Designing a minibinder against a bacterial DUF4315 family protein

The surface this binder covers is mostly helical, with a broad nonpolar patch in the middle and charged and polar side chains around the rim. The binder is an 81-residue helical protein that lays its second helix across the patch, with the first and third helices reaching the edges.

Target sequence: MKNMEQLEAAYQKELGLIEKHKKAAADIKKQMEHLQGKTVVQKINSMNMSGAEYDRFIRLLSSGKKTVLETADQVLGNKQKEKGDAGSSEQAIP

Starting binder: SSIAEEAVEQAVKLIRRYPDESELALYLLLGAYQVMYRAVAESSEEDEESEEELEELEEAMDLLMEKIEELEEEEKKKKKS

Predicted starting complex, target first:
């Protein structure tokens, strides 16, 4: 049978293990978030948007000057305009 | 209204405006909400208000992922038809 001092020591040891596992879980969650962001970027790059265009989208969003909708609208509007201009600009620039 | 409801409204507006780029538009929204989630998680104190905001951002990302999966399923059905 354990005495009070032994029980208190065991309790503190278990609290330490809980804290250790919380930190490990937080680290794993950060790694998961990194991989998820990488997957989103890979999908975006596969859908006719370059990494540079995506970086511009993120920088515009982070500037705080536009909402998410306004920023996406600007980037998508530019791509729709480029599709139309691509048909015209082949003739315009020597 | 909630962050998640706002995400759905933005998705609907972008899909209507850019129907040829619907999947891309939803992935841009998803990327934006991931950035906001990380910013809140990295700068926030672990209090009840911050945890609620993170939960709403996660819900928004889940709803956007569900809509993306719906679009991809519709494309698969069209190819088989």
């Amino acid at each position: 049978m354990k005495n009070m001092e032994q029980l208190e020591a065991a309790y503190q040891k278990e609290l330490g293990l809980i804290e250790k596992h919380k930190k490990a879980a937080a680290d794993i969650k950060k790694q998961m978030e990194h991989l998820q962001g990488k997957t989103v970027v890979q999908k975006i790059n596969s859908m006719n948007m370059s990494g540079a265009e995506y970086d511009r989208f993120i920088r515009l969003l982070s500037s705080g000057k536009k909402t998410v909708l306004e920023t996406a609208d600007q980037v998508l509007g530019n791509k729709q305009k480029e599709k139309g201009d691509a048909g015209s600009s082949e003739q315009a620039i020597p | 209204s909630s962050i998640a409801e706002e995400a759905v409204e933005q998705a609907v507006k972008l899909i209507r405006r850019y129907p040829d780029e619907s999947e891309l538009a939803l992935y841009l929204l998803l990327g934006a909400y991931q950035v906001m989630y990380r910013a809140v998680a990295e700068s926030s104190e672990e209090d009840e208000e911050s945890e609620e905001e993170l939960e709403e951002l996660e819900e928004a990302m889940d709803l956007l992922m569900e809509k993306i999966e719906e679009l991809e399923e519709e494309e698969k059905k069209k190819k088989k038809s």

Every structure and binding outcome here comes from prediction, with nothing measured in the lab. Substitutions are always in the binder, and each variant is built on and compared with the incumbent, the best design up to that point.

1. Swapping in R38N is predicted to leave the binder much weaker. Binder R38, on the second helix, has no steady contact with the target, yet the asparagine variant cannot be docked with confidence. The contacts don't explain the loss, and the starting design remains the incumbent.

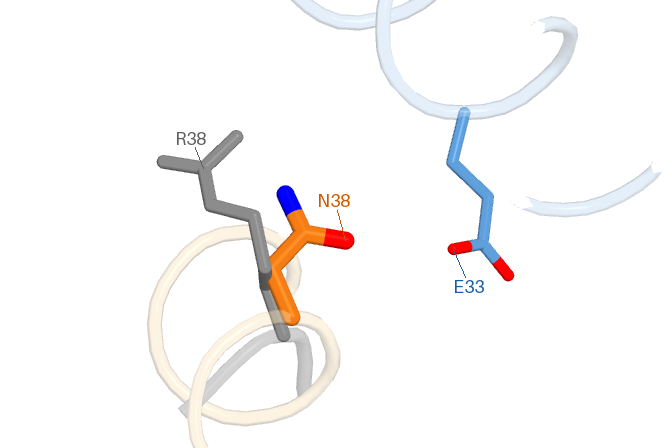
R38N near target E33, with the old side chain in gray, the new one in orange and the target in blue. Here and below, any dashes link polar atoms that lie close in one sampled model; the text goes by what most predictions agree on, which may be fewer bonds.

2. Modelling of A25W places it far below the incumbent. Binder A25, on the second helix, only grazes target L76, and with tryptophan no reliable complex emerges. A large, rigid ring may not fit where a methyl group sat.

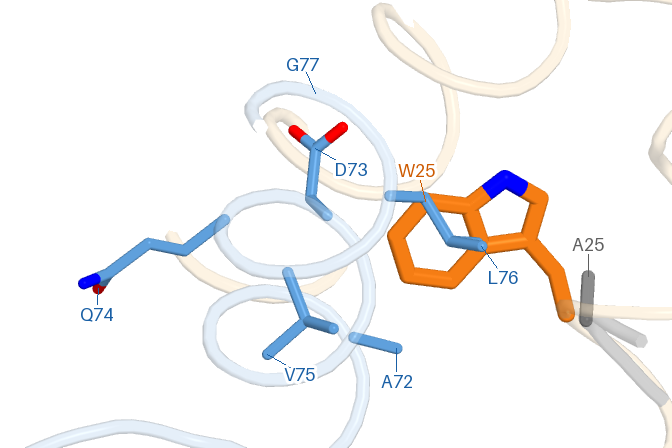
A25W overlaid on the earlier pose, beside target A72, D73 and L76.

3. Note on A25G: predicted binding goes down sharply. Glycine removes the methyl group near target L76, and the binding mode becomes uncertain. Since growing and shrinking both fare badly, binder A25 may be supplying a close fit and helix stability together.

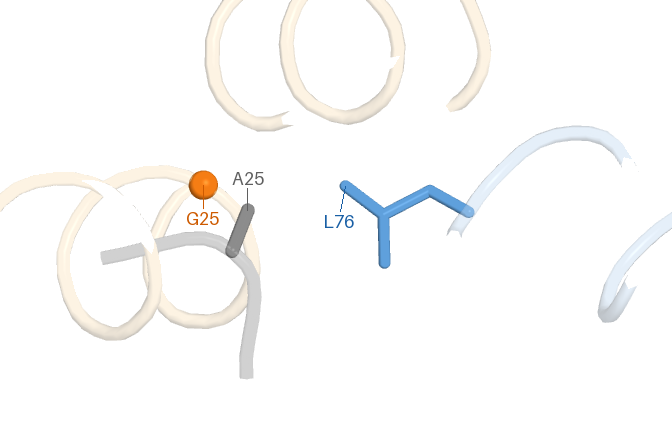
A25G overlaid on the earlier pose, beside target L76.

4. Y18N is expected to make a far weaker binder. From the loop after the first helix, binder Y18 packs against target D73, L76, G77 and Q80, and hydrogen bonds to the D73 side chain and the backbone of D73 and G77. The variant has no dependable pose, probably because asparagine offers hydrogen bonding without the ring's reach or surface.

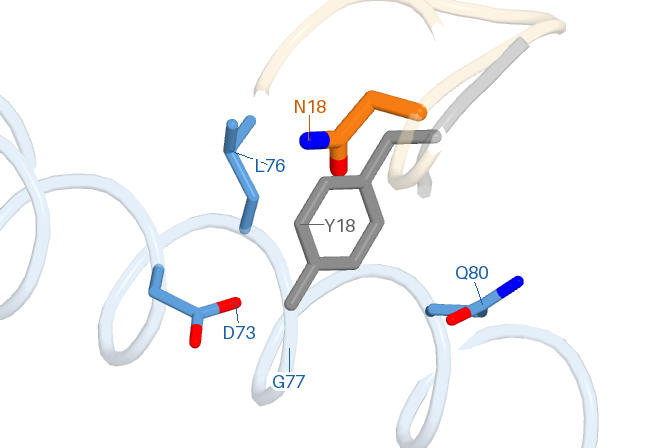
Y18N overlaid on the earlier pose, with target D73, L76, G77 and Q80.

5. The prediction for E58D puts it about level with the incumbent. Binder E58, on the third helix, forms a salt bridge with target K29, and the shorter aspartate keeps it, presumably because the lysine is flexible. Elsewhere, binder K13 loses its contact with target L69. The substitution is not carried forward.

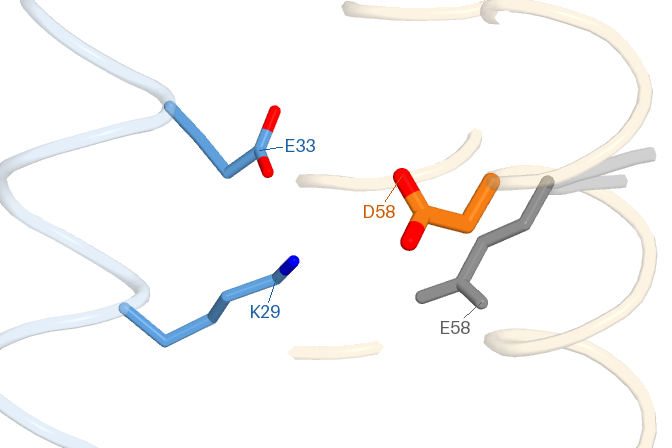
E58D with target K29 and E33.

6. Note on L14A/L24M/A32L: computed binding drops a long way. In the incumbent, binder L14 rests on target L69 and A72, binder L24 on target I44, M47, M49, L76 and K79, and binder A32 on target F57 and V68. The variant yields no trustworthy complex. Lost packing at 14, altered shape at 24 or crowding at 32 could each contribute.

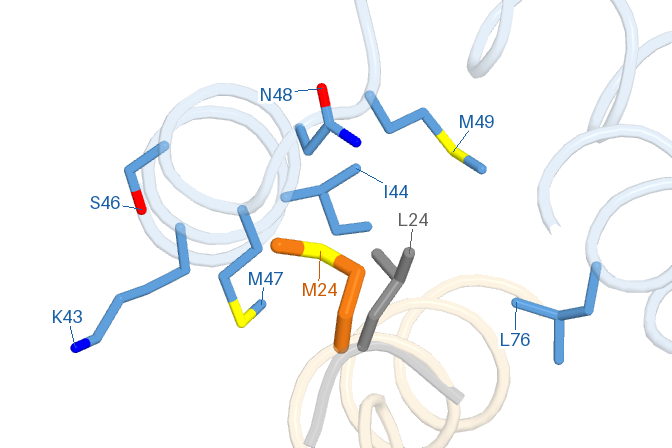
L24M overlaid on the earlier pose, among target residues including I44, M47, M49 and L76.

7. Swapping in L14I/Y18R/E23D leaves a much weaker predicted binder. The substitutions affect binder L14 against target L69 and A72, the binder Y18 network around target D73, and binder E23 against target M47. No convincing pose remains. Losing the tyrosine is a plausible cause, given variant 4, but it is not isolated here.

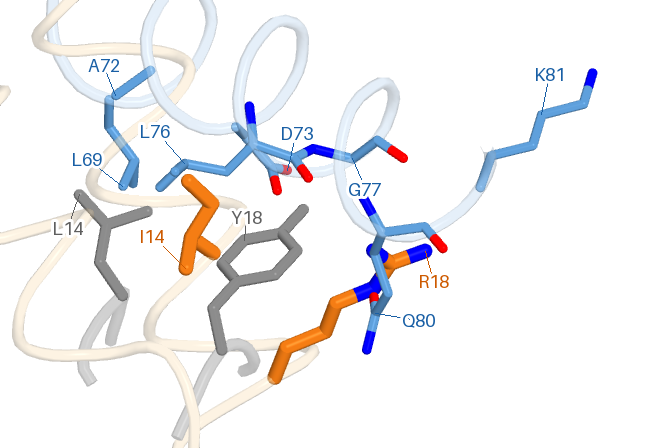
Y18R and L14I overlaid on the earlier pose, with target residues including L69, A72, D73 and L76.

8. Modelling of R17E ranks it far beneath the incumbent. Binder R17, on the first helix, lies against target D73 and forms a salt bridge with it. The variant cannot be placed reliably, which fits the loss of that pair and the likely repulsion between two carboxylates.

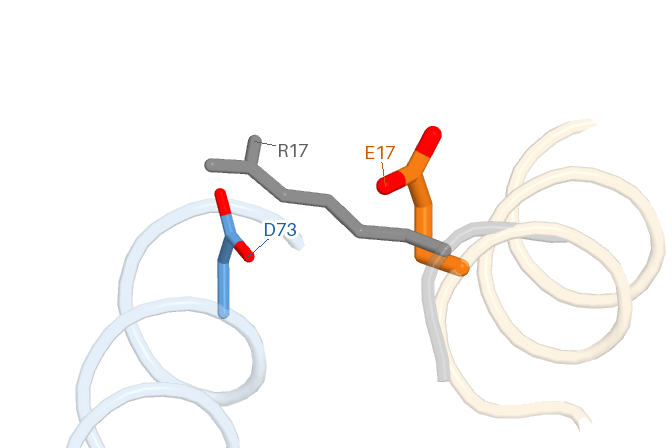
R17E overlaid on the earlier pose, next to target D73.

9. Note on R17L/A32P/E58Y: predicted binding falls steeply. The variant, whose pose is unresolved, gives up the charges that pair with target D73 and K29. It also puts proline within the second helix, where binder A32 meets target F57 and V68. Either lost salt bridges or a distorted helix could account for the result.

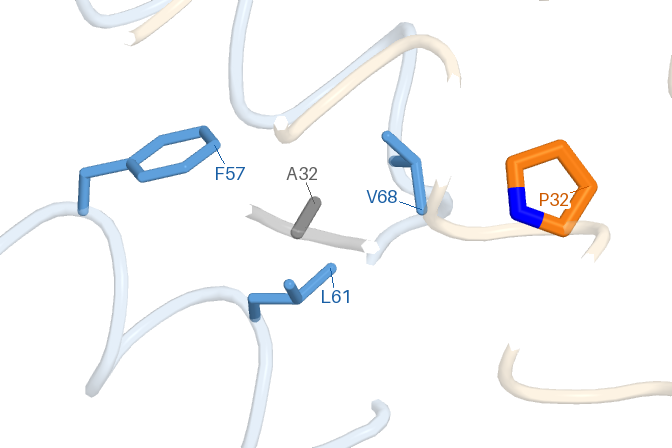
A32P overlaid on the earlier pose, facing target F57, L61 and V68.

10. With L14I/E21V/Y27F, the binder is expected to be far weaker. Beforehand, binder L14 touches target L69 and A72, binder E21 forms a salt bridge with target K83, and binder Y27 lies across target V40, K43, I44 and M47. Afterwards there is no confident arrangement to inspect. Two substitutions look conservative, but branching and a hydroxyl can matter, and none of the three can be singled out.

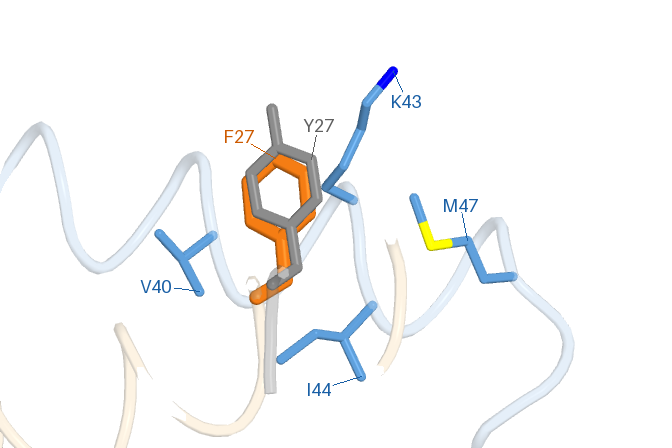
Y27F with target V40, K43, I44 and M47.

11. The calculation for A32M places it far below the incumbent. Binder A32 sits against target F57 and V68, and methionine there gives no credible complex. Although methionine is flexible and nonpolar, the space seems too tight for it, a reading consistent with the leucine in variant 6.

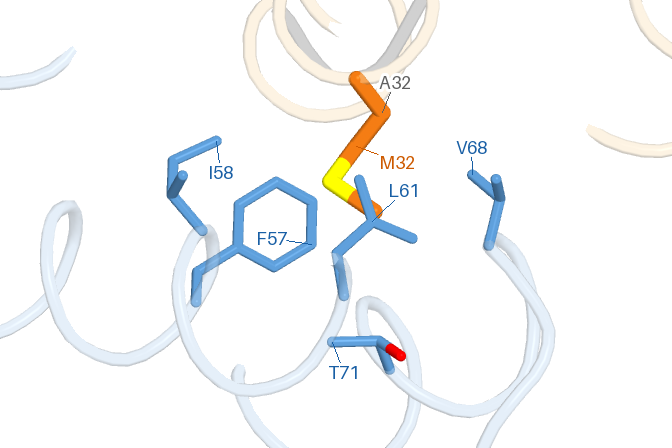
A32M overlaid on the earlier pose, with target residues including F57, L61 and V68.

12. Note on M61K: predicted binding goes up. Binder M61, on the third helix, makes no lasting target contact, whereas lysine forms a salt bridge with target E33. The gain probably comes from giving this rim acid a partner. M61K is carried forward as the new incumbent.

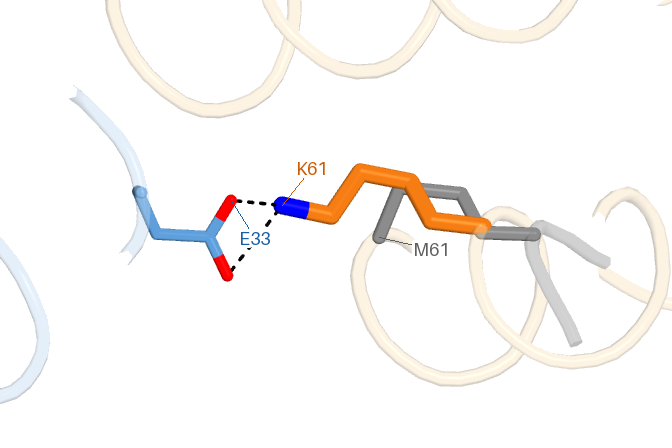
M61K with target E33.

13. Swapping in Q34Y leaves a roughly equal binder, by prediction. Binder Q34, on the second helix, touches target Q36. Tyrosine spreads over target E33, Q36, G37 and V40 and hydrogen bonds to Q36. Meanwhile, binder L29 gains contact with target V68 and binder Y27 loses target V40. The broader footprint brings no clear benefit, so the incumbent keeps glutamine.

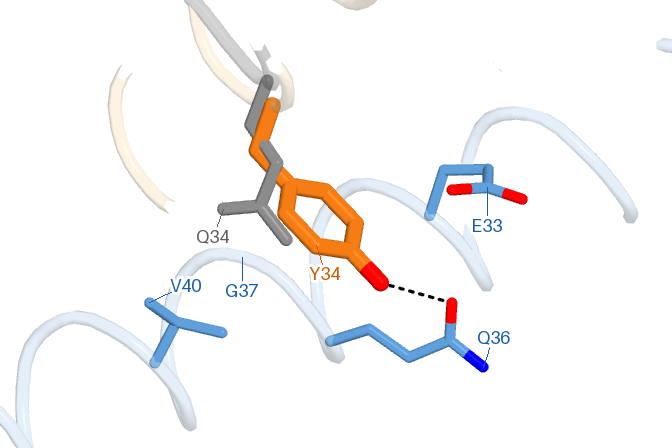
Q34Y with target E33, Q36, G37 and V40.

14. Modelling of Q10W puts it far under the incumbent. Binder Q10, on the first helix, packs against target L69, and the tryptophan variant has no well-defined pose. Although a ring might seem a good partner for leucine, it may be too bulky for this edge.

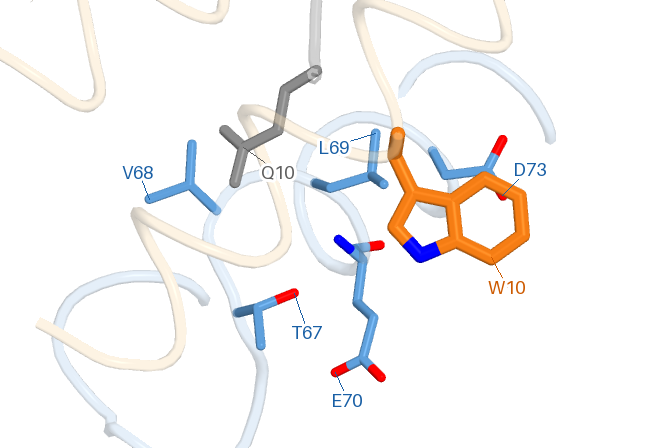
Q10W overlaid on the earlier pose, near target V68, L69, E70 and D73.

15. Note on V35H: computed binding improves. Binder V35, on the second helix, packs against target I58. Histidine keeps that contact and adds a hydrogen bond to target S62, while binder Q10 picks up target V68. A polar ring seems well suited to a spot where nonpolar surface meets a hydroxyl. V35H joins M61K in the incumbent.

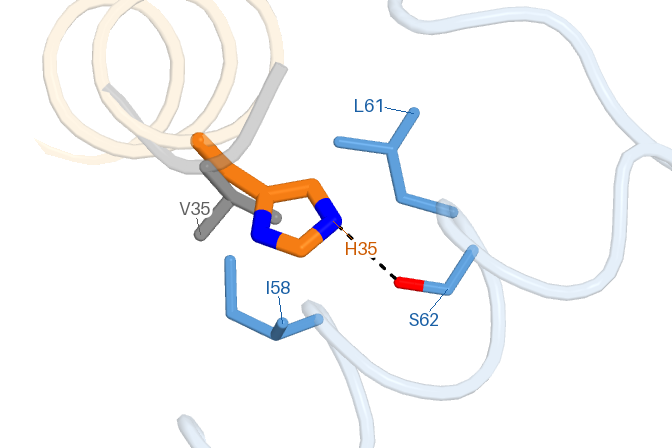
V35H with target I58, L61 and S62.

16. Swapping in L29V/Q34Y/R38N gives a stronger predicted binder. On the binder's second helix, V29 packs against target V68, which L29 only brushed. Binder Y34 extends the Q36 contact to target E33, G37 and V40 and hydrogen bonds to Q36. Binder N38 lightly touches target E33 and H34, where arginine had no steady partner. Elsewhere, hydrogen bonds form from binder Q10 and Y18 to the backbone of target L69 and G77, respectively. Binder L14 trades target L76 for D73, binder Q10 loses target V68, and binder L24 loses target I44. All three substitutions are kept, with no individual credit. Q34Y alone was about neutral and R38N alone was strongly unfavorable in the starting design, so context appears to matter.

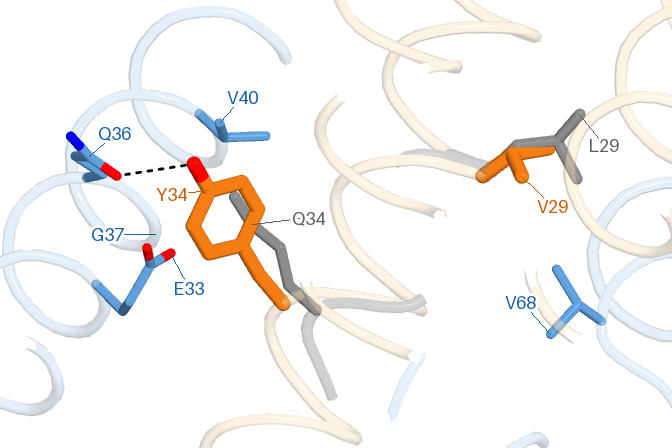
Q34Y and L29V with target E33, Q36, G37, V40 and V68.

The best design overall is variant 16, which carries L29V/Q34Y/V35H/R38N/M61K. It is predicted to bind far better than the starting design, and its interface is modelled with confidence.

Final binder: SSIAEEAVEQAVKLIRRYPDESELALYLVLGAYYHMYNAVAESSEEDEESEEELEELEEAKDLLMEKIEELEEEEKKKKKS

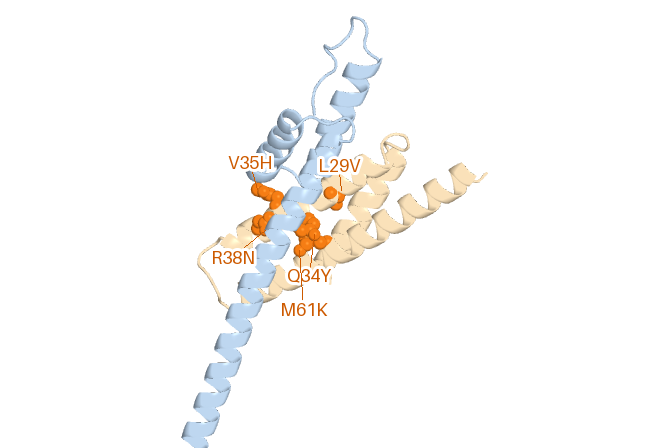
The final complex, with the target in pale blue, the binder in pale orange and side chains that differ from the start as orange spheres.

The predictions favor a closely fitted, mostly nonpolar second helix. Binder L24, Y27, L28 and L30 together cover target V40, I44, M47, M49, Y54, F57 and L76, although none of these binder positions was varied alone. Binder positions 25 and 32 favor alanine, the latter against target F57 and V68. Beside this core, the models favor tyrosine at binder 18 and arginine at binder 17 around target D73, with binder Q10 and L14 resting on target L69.

At the rim, the predictions favor matched polar partners: lysine at binder 61 for target E33, histidine at binder 35 for target I58 and S62, and either acid at binder 58 for target K29. Binder V29, Y34 and N38 are supported only as a set. They argue against tryptophan at binder 10 or 25, glycine at 25, extra bulk at 32, a negative charge at 17 and loss of the ring at 18.